Side-chain changes in a minibinder against acylphosphatase

The target is an acylphosphatase from Cytophagales.

Target sequence: MVYAFKKQTMKKSLIIRISGQLGGTLFRQAARQRAEKLGLTGTARNQSNGELRIEVEGEEEALQTFQEWCKTGPEGTQVDHVEVMDGPLQEFDRFMEMR

Starting binder sequence: DDEELLAAYERAMRRYFAKQRRKLARQKTPRGRQRVLRRTERYMARVYLRILLRHIAEDPSDEPDTLAELREEAAFVGQRAAKAFRRLVEAEEQ

Co-folded model of the target and the binder:
Amino acid sequence: MVYAFKKQTMKKSLIIRISGQLGGTLFRQAARQRAEKLGLTGTARNQSNGELRIEVEGEEEALQTFQEWCKTGPEGTQVDHVEVMDGPLQEFDRFMEMR
Amino acid sequence: DDEELLAAYERAMRRYFAKQRRKLARQKTPRGRQRVLRRTERYMARVYLRILLRHIAEDPSDEPDTLAELREEAAFVGQRAAKAFRRLVEAEEQ
Repeated sequence: MVYAFKKQTMKKSLIIRISGQLGGTLFRQAARQRAEKLGLTGTARNQSNGELRIEVEGEEEALQTFQEWCKTGPEGTQVDHVEVMDGPLQEFDRFMEMR
Repeated sequence: DDEELLAAYERAMRRYFAKQRRKLARQKTPRGRQRVLRRTERYMARVYLRILLRHIAEDPSDEPDTLAELREEAAFVGQRAAKAFRRLVEAEEQ
């Protein structure tokens, strides 16, 4: 019983803001694919200022791997800056691209 | 414009949640309560899609979105709205 609760209560949530030449929707689509492979849930939304805002939840190790990937992103993009902050858990069921 | 989209959705949600609370309170079975929750999810998804389509029509993007993609987003938003509704009702019942 304790082990099952421990696994479920170890989820974390991050807010990641990415700036650069993100290829329109290319980075956002790649972020969804990467998050899904890592078992992460959340959202990714292009902002009007050109940044990509990601809210992502899951196991800390998977979040660290995802966060590191965000520094580079998919081929064909150029990342200028990545800002990472802790966020509140929102209990996302899946990872969604938002308009 | 994102702020306008969220504000319109929130207004629709508040009005609809008031109606749905009364319907939920009248349900005598768990299945009846689940039906109210599923209807809430579907309605809030439809409201979001209508608002999203209007927003896109008023401020088109160079990036194409398919109707299937927009429906998927709307379904996700509706599901989250239904969760918020259920939590609100559960808090009031305590």

Every structure and binding effect here is a computational prediction, not a laboratory measurement.

Problem: Binder Asp2 grazes target Gln47, and binder Val77 grazes target Met98. What impact do p.Asp2Val and p.Val77Met have on binding strength?

Solution: Predicted binding strength increases greatly, and both changes carry forward. Val2 packs against target Arg45, which also gains contacts with binder Leu6 and Tyr48, while Met77 rests on target Met98. Closer packing at either site could explain the gain.

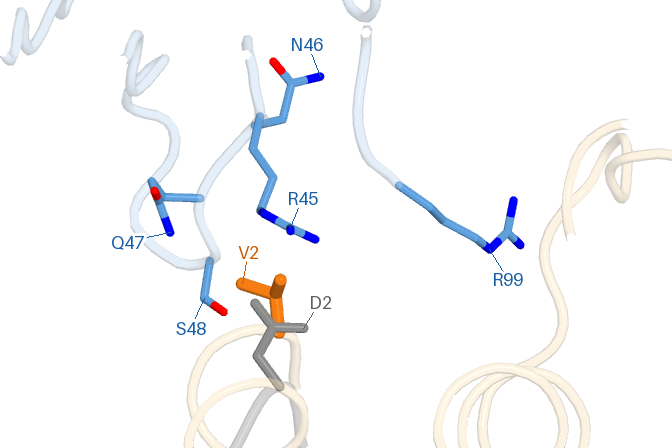
The p.Asp2Val change, with the old side chain gray, the new one orange, and target residues including Arg45 and Gln47 blue. In every panel, a dashed line is a polar contact in that particular model; the text follows the consensus of the predictions, so the two can differ.

Problem: Binder Phe76 nestles among target Thr43, Phe92, Arg94, Met96 and Met98. Binder Val2 contacts target Arg45, Gln79 hydrogen-bonds to target Arg94, and Lys83 engages target Glu91 and Asp93. How does a mutant with p.Val2Met, p.Phe76Val, p.Gln79Met and p.Lys83His fare?

Solution: It is predicted to fare far worse than the best design so far. Val76 misses target Thr43 and Met98, Met79 drops the hydrogen bond, and His83 loses a salt bridge to target Asp93. Any of these losses may contribute.

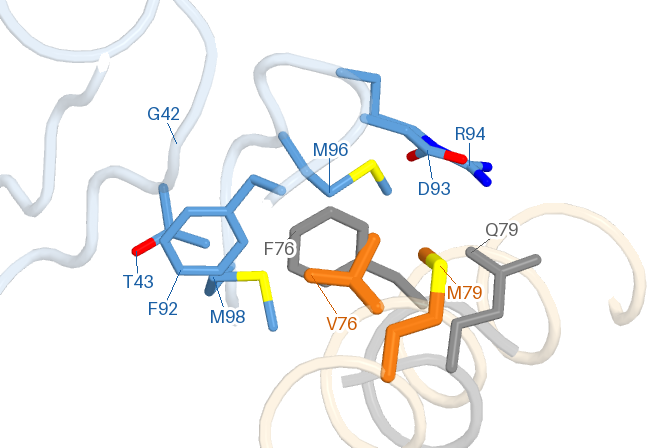
The p.Phe76Val and p.Gln79Met changes with target Phe92, Asp93 and Arg94.

Problem: Binder Val2 leans on target Arg45, and Lys83 reaches target Glu91 and Asp93. What do p.Val2Gln and p.Lys83Arg do to affinity?

Solution: They lower predicted affinity. Arg83 keeps lysine's contacts and Gln2 adds a hydrogen bond to the target's Asn46 backbone, but binder Tyr48 loses its bond to target Arg45. Position 2 may prefer a compact nonpolar residue.

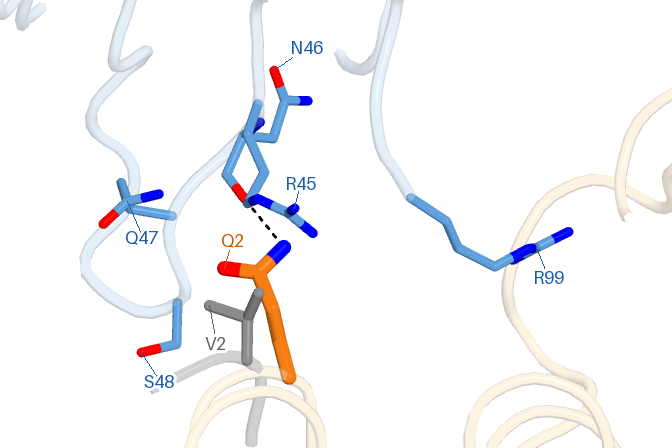
The p.Val2Gln change with target Arg45 and Asn46.

Problem: Binder loop residue Asp65 forms a salt bridge with target Arg99, while Arg80 in the third helix contacts target Glu55, Gln90 and Phe92. Following p.Asp65Val and p.Arg80Gln, how does the mutant compare with the best design so far?

Solution: It is predicted to bind better, and both changes stay. Val65 lies against target Arg99, which now pairs with binder Glu63. Gln80 gives up target Glu55 but keeps Phe92 and hydrogen-bonds to the Gln90 backbone. The loop may benefit from offering arginine both a nonpolar surface and an acid.

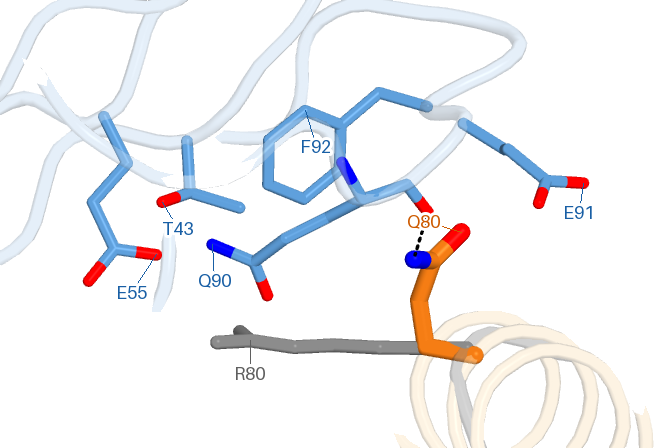
The p.Arg80Gln change with target Glu55, Gln90 and Phe92.

Problem: Binder Val2 now touches target Arg45 and Gln47, while binder Ala8 has no lasting contact. Are p.Val2Asp and p.Ala8Glu expected to enhance or reduce affinity?

Solution: They are expected to reduce it. Asp2 leaves target Arg45 and bonds to the target's Ser48 backbone, while binder Glu3 loses its hydrogen bonds to that serine. Aspartate seems a poor substitute for valine's packing, though Glu8 could matter too.

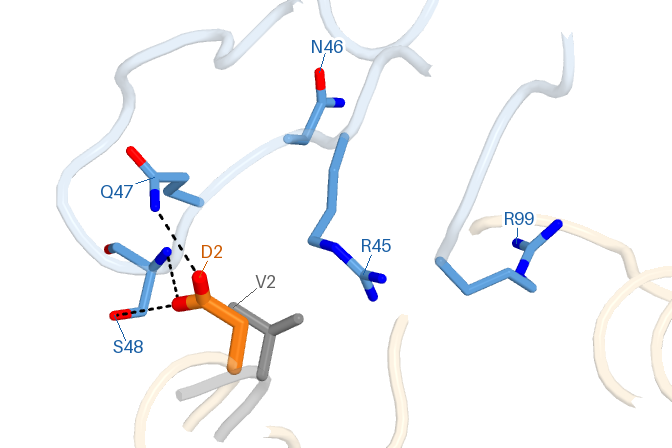
The p.Val2Asp change with target Arg45, Gln47 and Ser48.

Problem: Binder Leu6 and Val65 rest on target Arg45 and Arg99, respectively. How do p.Leu6Trp and p.Val65Asp affect binding strength?

Solution: Computed binding strength decreases sharply. Trp6 contacts target Arg45 and Met98, and Asp65 regains its salt bridge, but binder Tyr48 and Glu63 lose their links to target Arg45 and Arg28. The bulky ring or the extra acid may unsettle its neighbors.

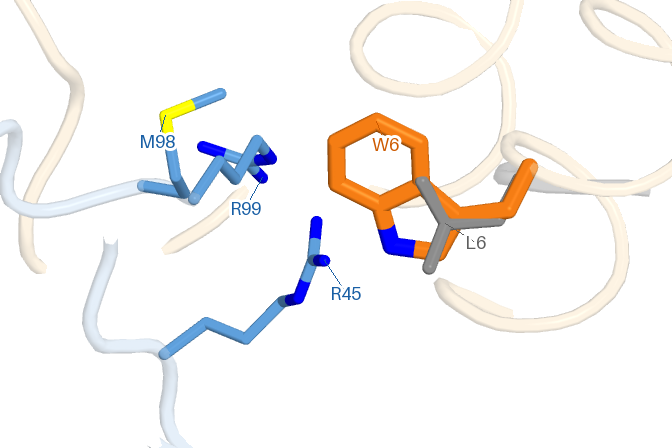
The p.Leu6Trp change with target Arg45, Met98 and Arg99.

Problem: Binder Lys83 hydrogen-bonds to the backbone of target Glu91, and binder Arg86 pairs with that glutamate's charge. How does the mutant with p.Lys83Val and p.Arg86Tyr fare?

Solution: It fares far worse in the prediction. Both new side chains contact target Phe5 instead, and binder Gln34 and Leu37 meet target Tyr3. Removing the positive charges probably lets the binder shift away from the acidic loop.

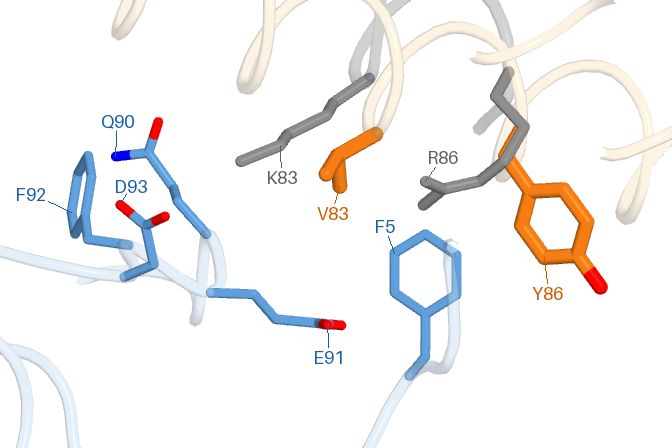
The p.Lys83Val and p.Arg86Tyr changes with target Phe5 and Glu91.

Problem: Binder Glu73 lies against target Met98 and Arg99, bonding to the latter's backbone, and binder Gln80 contacts target Gln90 and Phe92. What do p.Glu73His and p.Gln80Lys do to affinity?

Solution: They lower predicted affinity greatly. The mutant cannot be placed reliably on the target, so contacts offer no explanation.

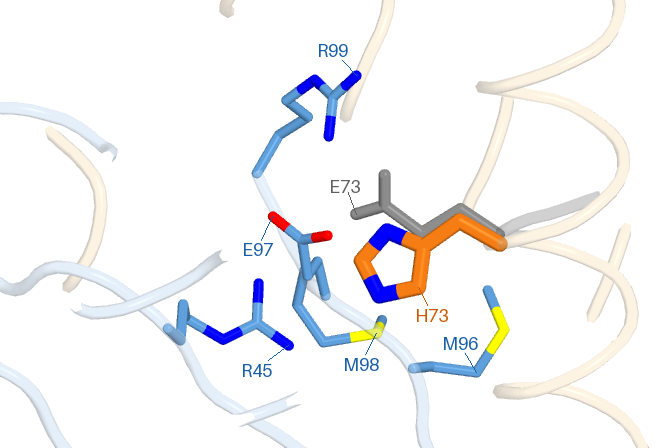
The p.Glu73His change, overlaid on the earlier design's pose, with target Met98 and Arg99.

Problem: Binder Glu73 sits against target Met98 and Arg99, a helical turn from where Phe76 meets the patch around target Phe92 and Met96. After p.Glu73His and p.Phe76Val, how does binding compare with the best design so far?

Solution: Modelled binding is far worse, and the binder's placement is uncertain. Disturbing two neighboring contact points may be the cause, but their effects cannot be separated.

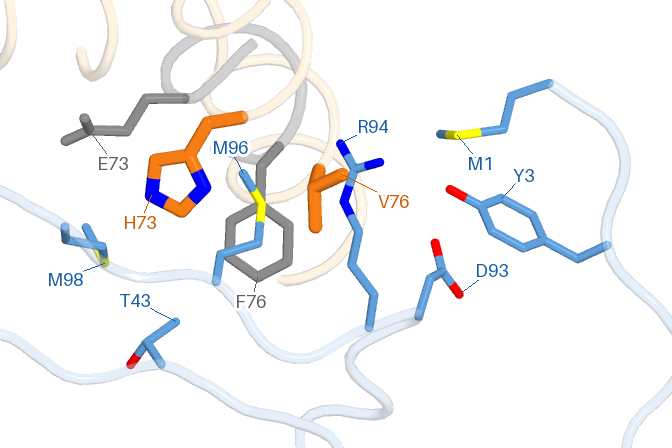
The p.Phe76Val and p.Glu73His changes with target Thr43, Met96 and Met98.

Problem: Binder Leu5 has no steady target partner, whereas Phe76 covers the patch around target Met96. Should p.Leu5Gln and p.Phe76Arg enhance or reduce affinity?

Solution: They are expected to reduce it greatly. No dependable bound arrangement emerges, but a charge on this largely nonpolar patch is plausibly costly.

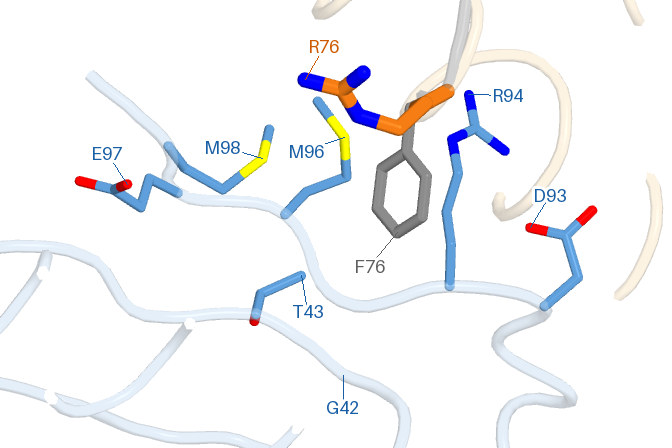
The p.Phe76Arg change, overlaid on the earlier design's pose, with target Arg94, Met96 and Met98.

Problem: Binder Glu73 and Met77 both press against target Met98, with Glu73 also holding target Arg99. What is the impact of p.Glu73Asp and p.Met77Tyr?

Solution: Predicted binding strength falls steeply. Asp73 keeps the backbone bond to target Arg99 and adds a salt bridge, but neither new residue packs well against target Met98. Binder Val2 also loses its contacts. The lost packing apparently outweighs the new charge pair.

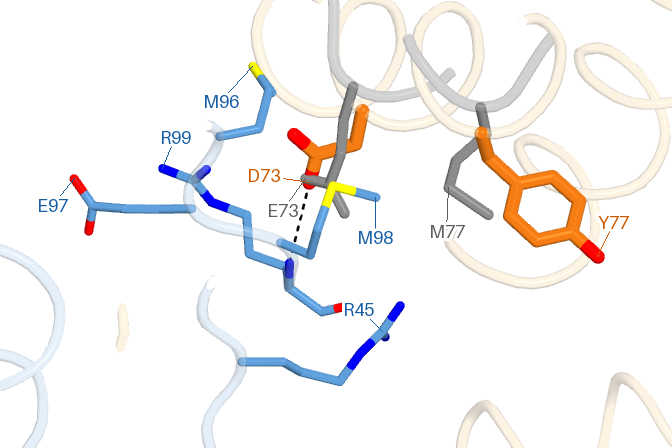
The p.Glu73Asp and p.Met77Tyr changes with target Met98 and Arg99.

Problem: In the binder, Glu3 bonds to target Ser48, Pro64 brushes target Arg99, Phe76 fills its patch, and Arg87 engages target Gln90 and Glu91. How does a mutant with p.Glu3Val, p.Pro64Gln, p.Phe76Glu and p.Arg87Tyr fare?

Solution: It is predicted to fare far worse, with no trustworthy complex to inspect. A charge at position 76 is again a suspect, among several changes.

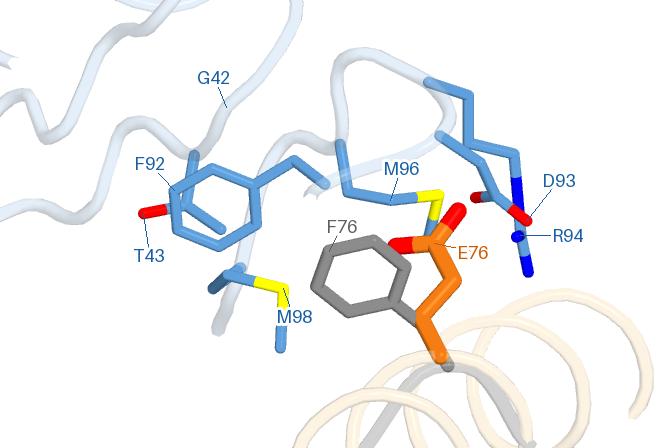
The p.Phe76Glu change, overlaid on the earlier design's pose, with target Phe92, Met96 and Met98.

Problem: Binder Met77 touches target Met98, and Gln79 hydrogen-bonds to target Arg94. What do p.Met77Gln and p.Gln79Ile do to affinity?

Solution: They leave predicted affinity about unchanged and are not kept. Gln77 still reaches target Met98, while Ile79 only skims target Asp93. Binder Glu72 forms a salt bridge with target Arg94, perhaps offsetting the lost hydrogen bond.

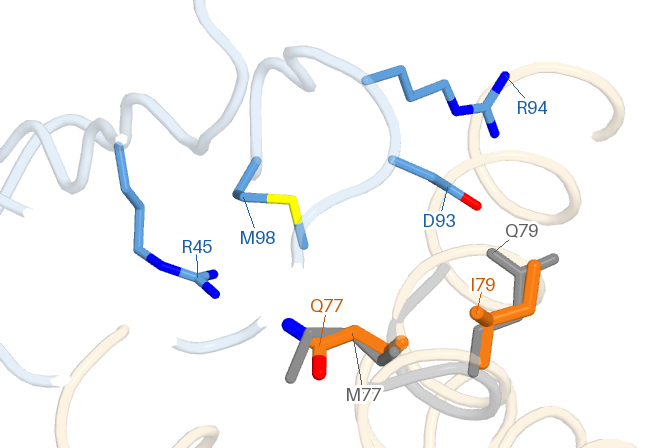
The p.Met77Gln and p.Gln79Ile changes with target Asp93, Arg94 and Met98.

Problem: Binder Leu5 and Gln20 lack steady contacts, while Met77 and Gln79 meet target Met98 and Arg94. Following p.Leu5Met, p.Gln20His, p.Met77Val and p.Gln79Arg, how does the mutant compare with the best design so far?

Solution: It is predicted to bind better, and all four changes carry forward. Binder Arg79 and Lys83 form salt bridges with target Asp93, and binder Glu72 pairs with target Arg94. Met5 and Val77 make only glancing contact and His20 none, so charge pairing is the likeliest reason, although no mutant isolates it.

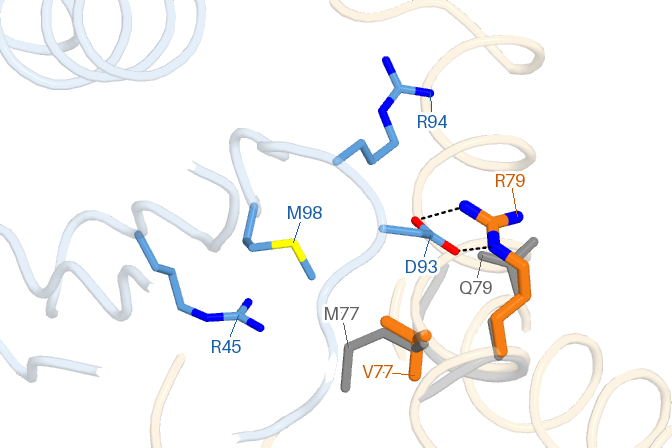
The p.Gln79Arg and p.Met77Val changes with target Asp93, Arg94 and Met98.

Problem: Binder Leu6 leans on target Arg45, and Phe76 spans the patch between target Thr43 and Met98. Are p.Leu6Ala and p.Phe76Ala expected to enhance or reduce affinity?

Solution: They are expected to reduce it. Ala6 loses contact and Ala76 reaches only target Met96. A new salt bridge from binder Glu73 to target Arg45 seemingly cannot replace the missing packing.

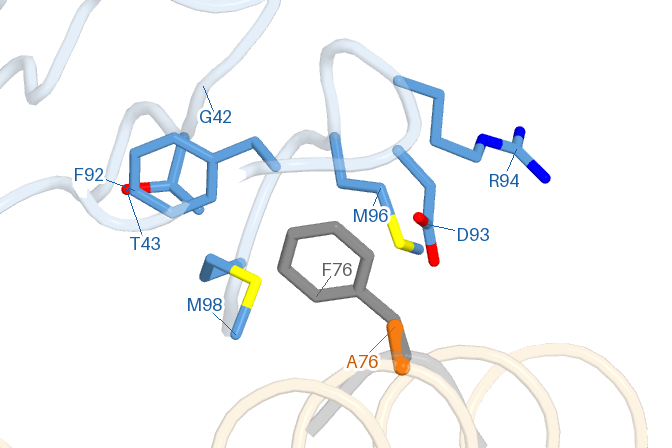
The p.Phe76Ala change with target Thr43, Phe92 and Met96.

Problem: In the binder, Leu6 touches target Arg45, Glu63 pairs with target Arg28 and Arg99, Phe76 occupies its patch, and Arg86 pairs with target Glu91. How do p.Leu6Tyr, p.Glu63His, p.Phe76Met and p.Arg86His affect binding strength?

Solution: Predicted binding strength decreases greatly. Tyr6 adds a bond to the target's Arg99 backbone, but neither histidine holds a contact, and Met76 retains only target Phe92 and Met96. Lost salt bridges probably compound the thinner packing.

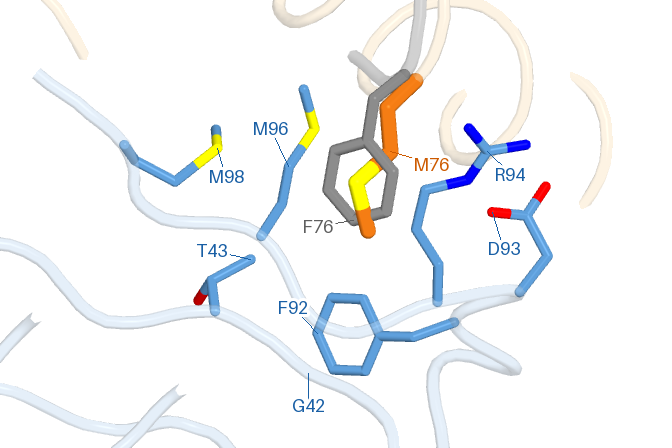
The p.Phe76Met change with target Phe92, Met96 and Met98.

The best design overall carries p.Asp2Val, p.Leu5Met, p.Gln20His, p.Asp65Val, p.Gln79Arg and p.Arg80Gln, and is predicted to bind far better than the start.

Final binder sequence: DVEEMLAAYERAMRRYFAKHRRKLARQKTPRGRQRVLRRTERYMARVYLRILLRHIAEDPSDEPVTLAELREEAAFVGRQAAKAFRRLVEAEEQ

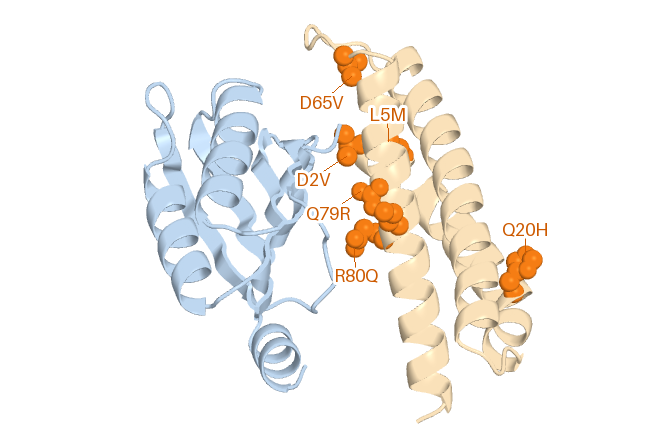
The final complex, with the target pale blue, the binder pale orange, and side chains that differ from the start as orange spheres.

The predictions favor a binder whose third helix follows the target's C-terminal stretch. They favor phenylalanine at binder position 76, against target Thr43, Phe92, Arg94, Met96 and Met98, and glutamate at 73, long enough to lie along target Met98 and Arg99. Every mutant replacing either does worse, though always with other changes present.

Around this center, they favor complementary charges: basic residues at binder positions 79, 83, 86 and 87 for target Glu91 and Asp93, and acids at 63 and 72 for target Arg28, Arg99 and Arg94. Valine at binder positions 2 and 65, leucine at 6 and glutamine at 80 complete the preferred set, while 77 accepts valine, methionine or glutamine. They argue against shrinking or charging position 76, putting bulky rings at 6 or 77, and stripping away the charges that face the target's acidic loop.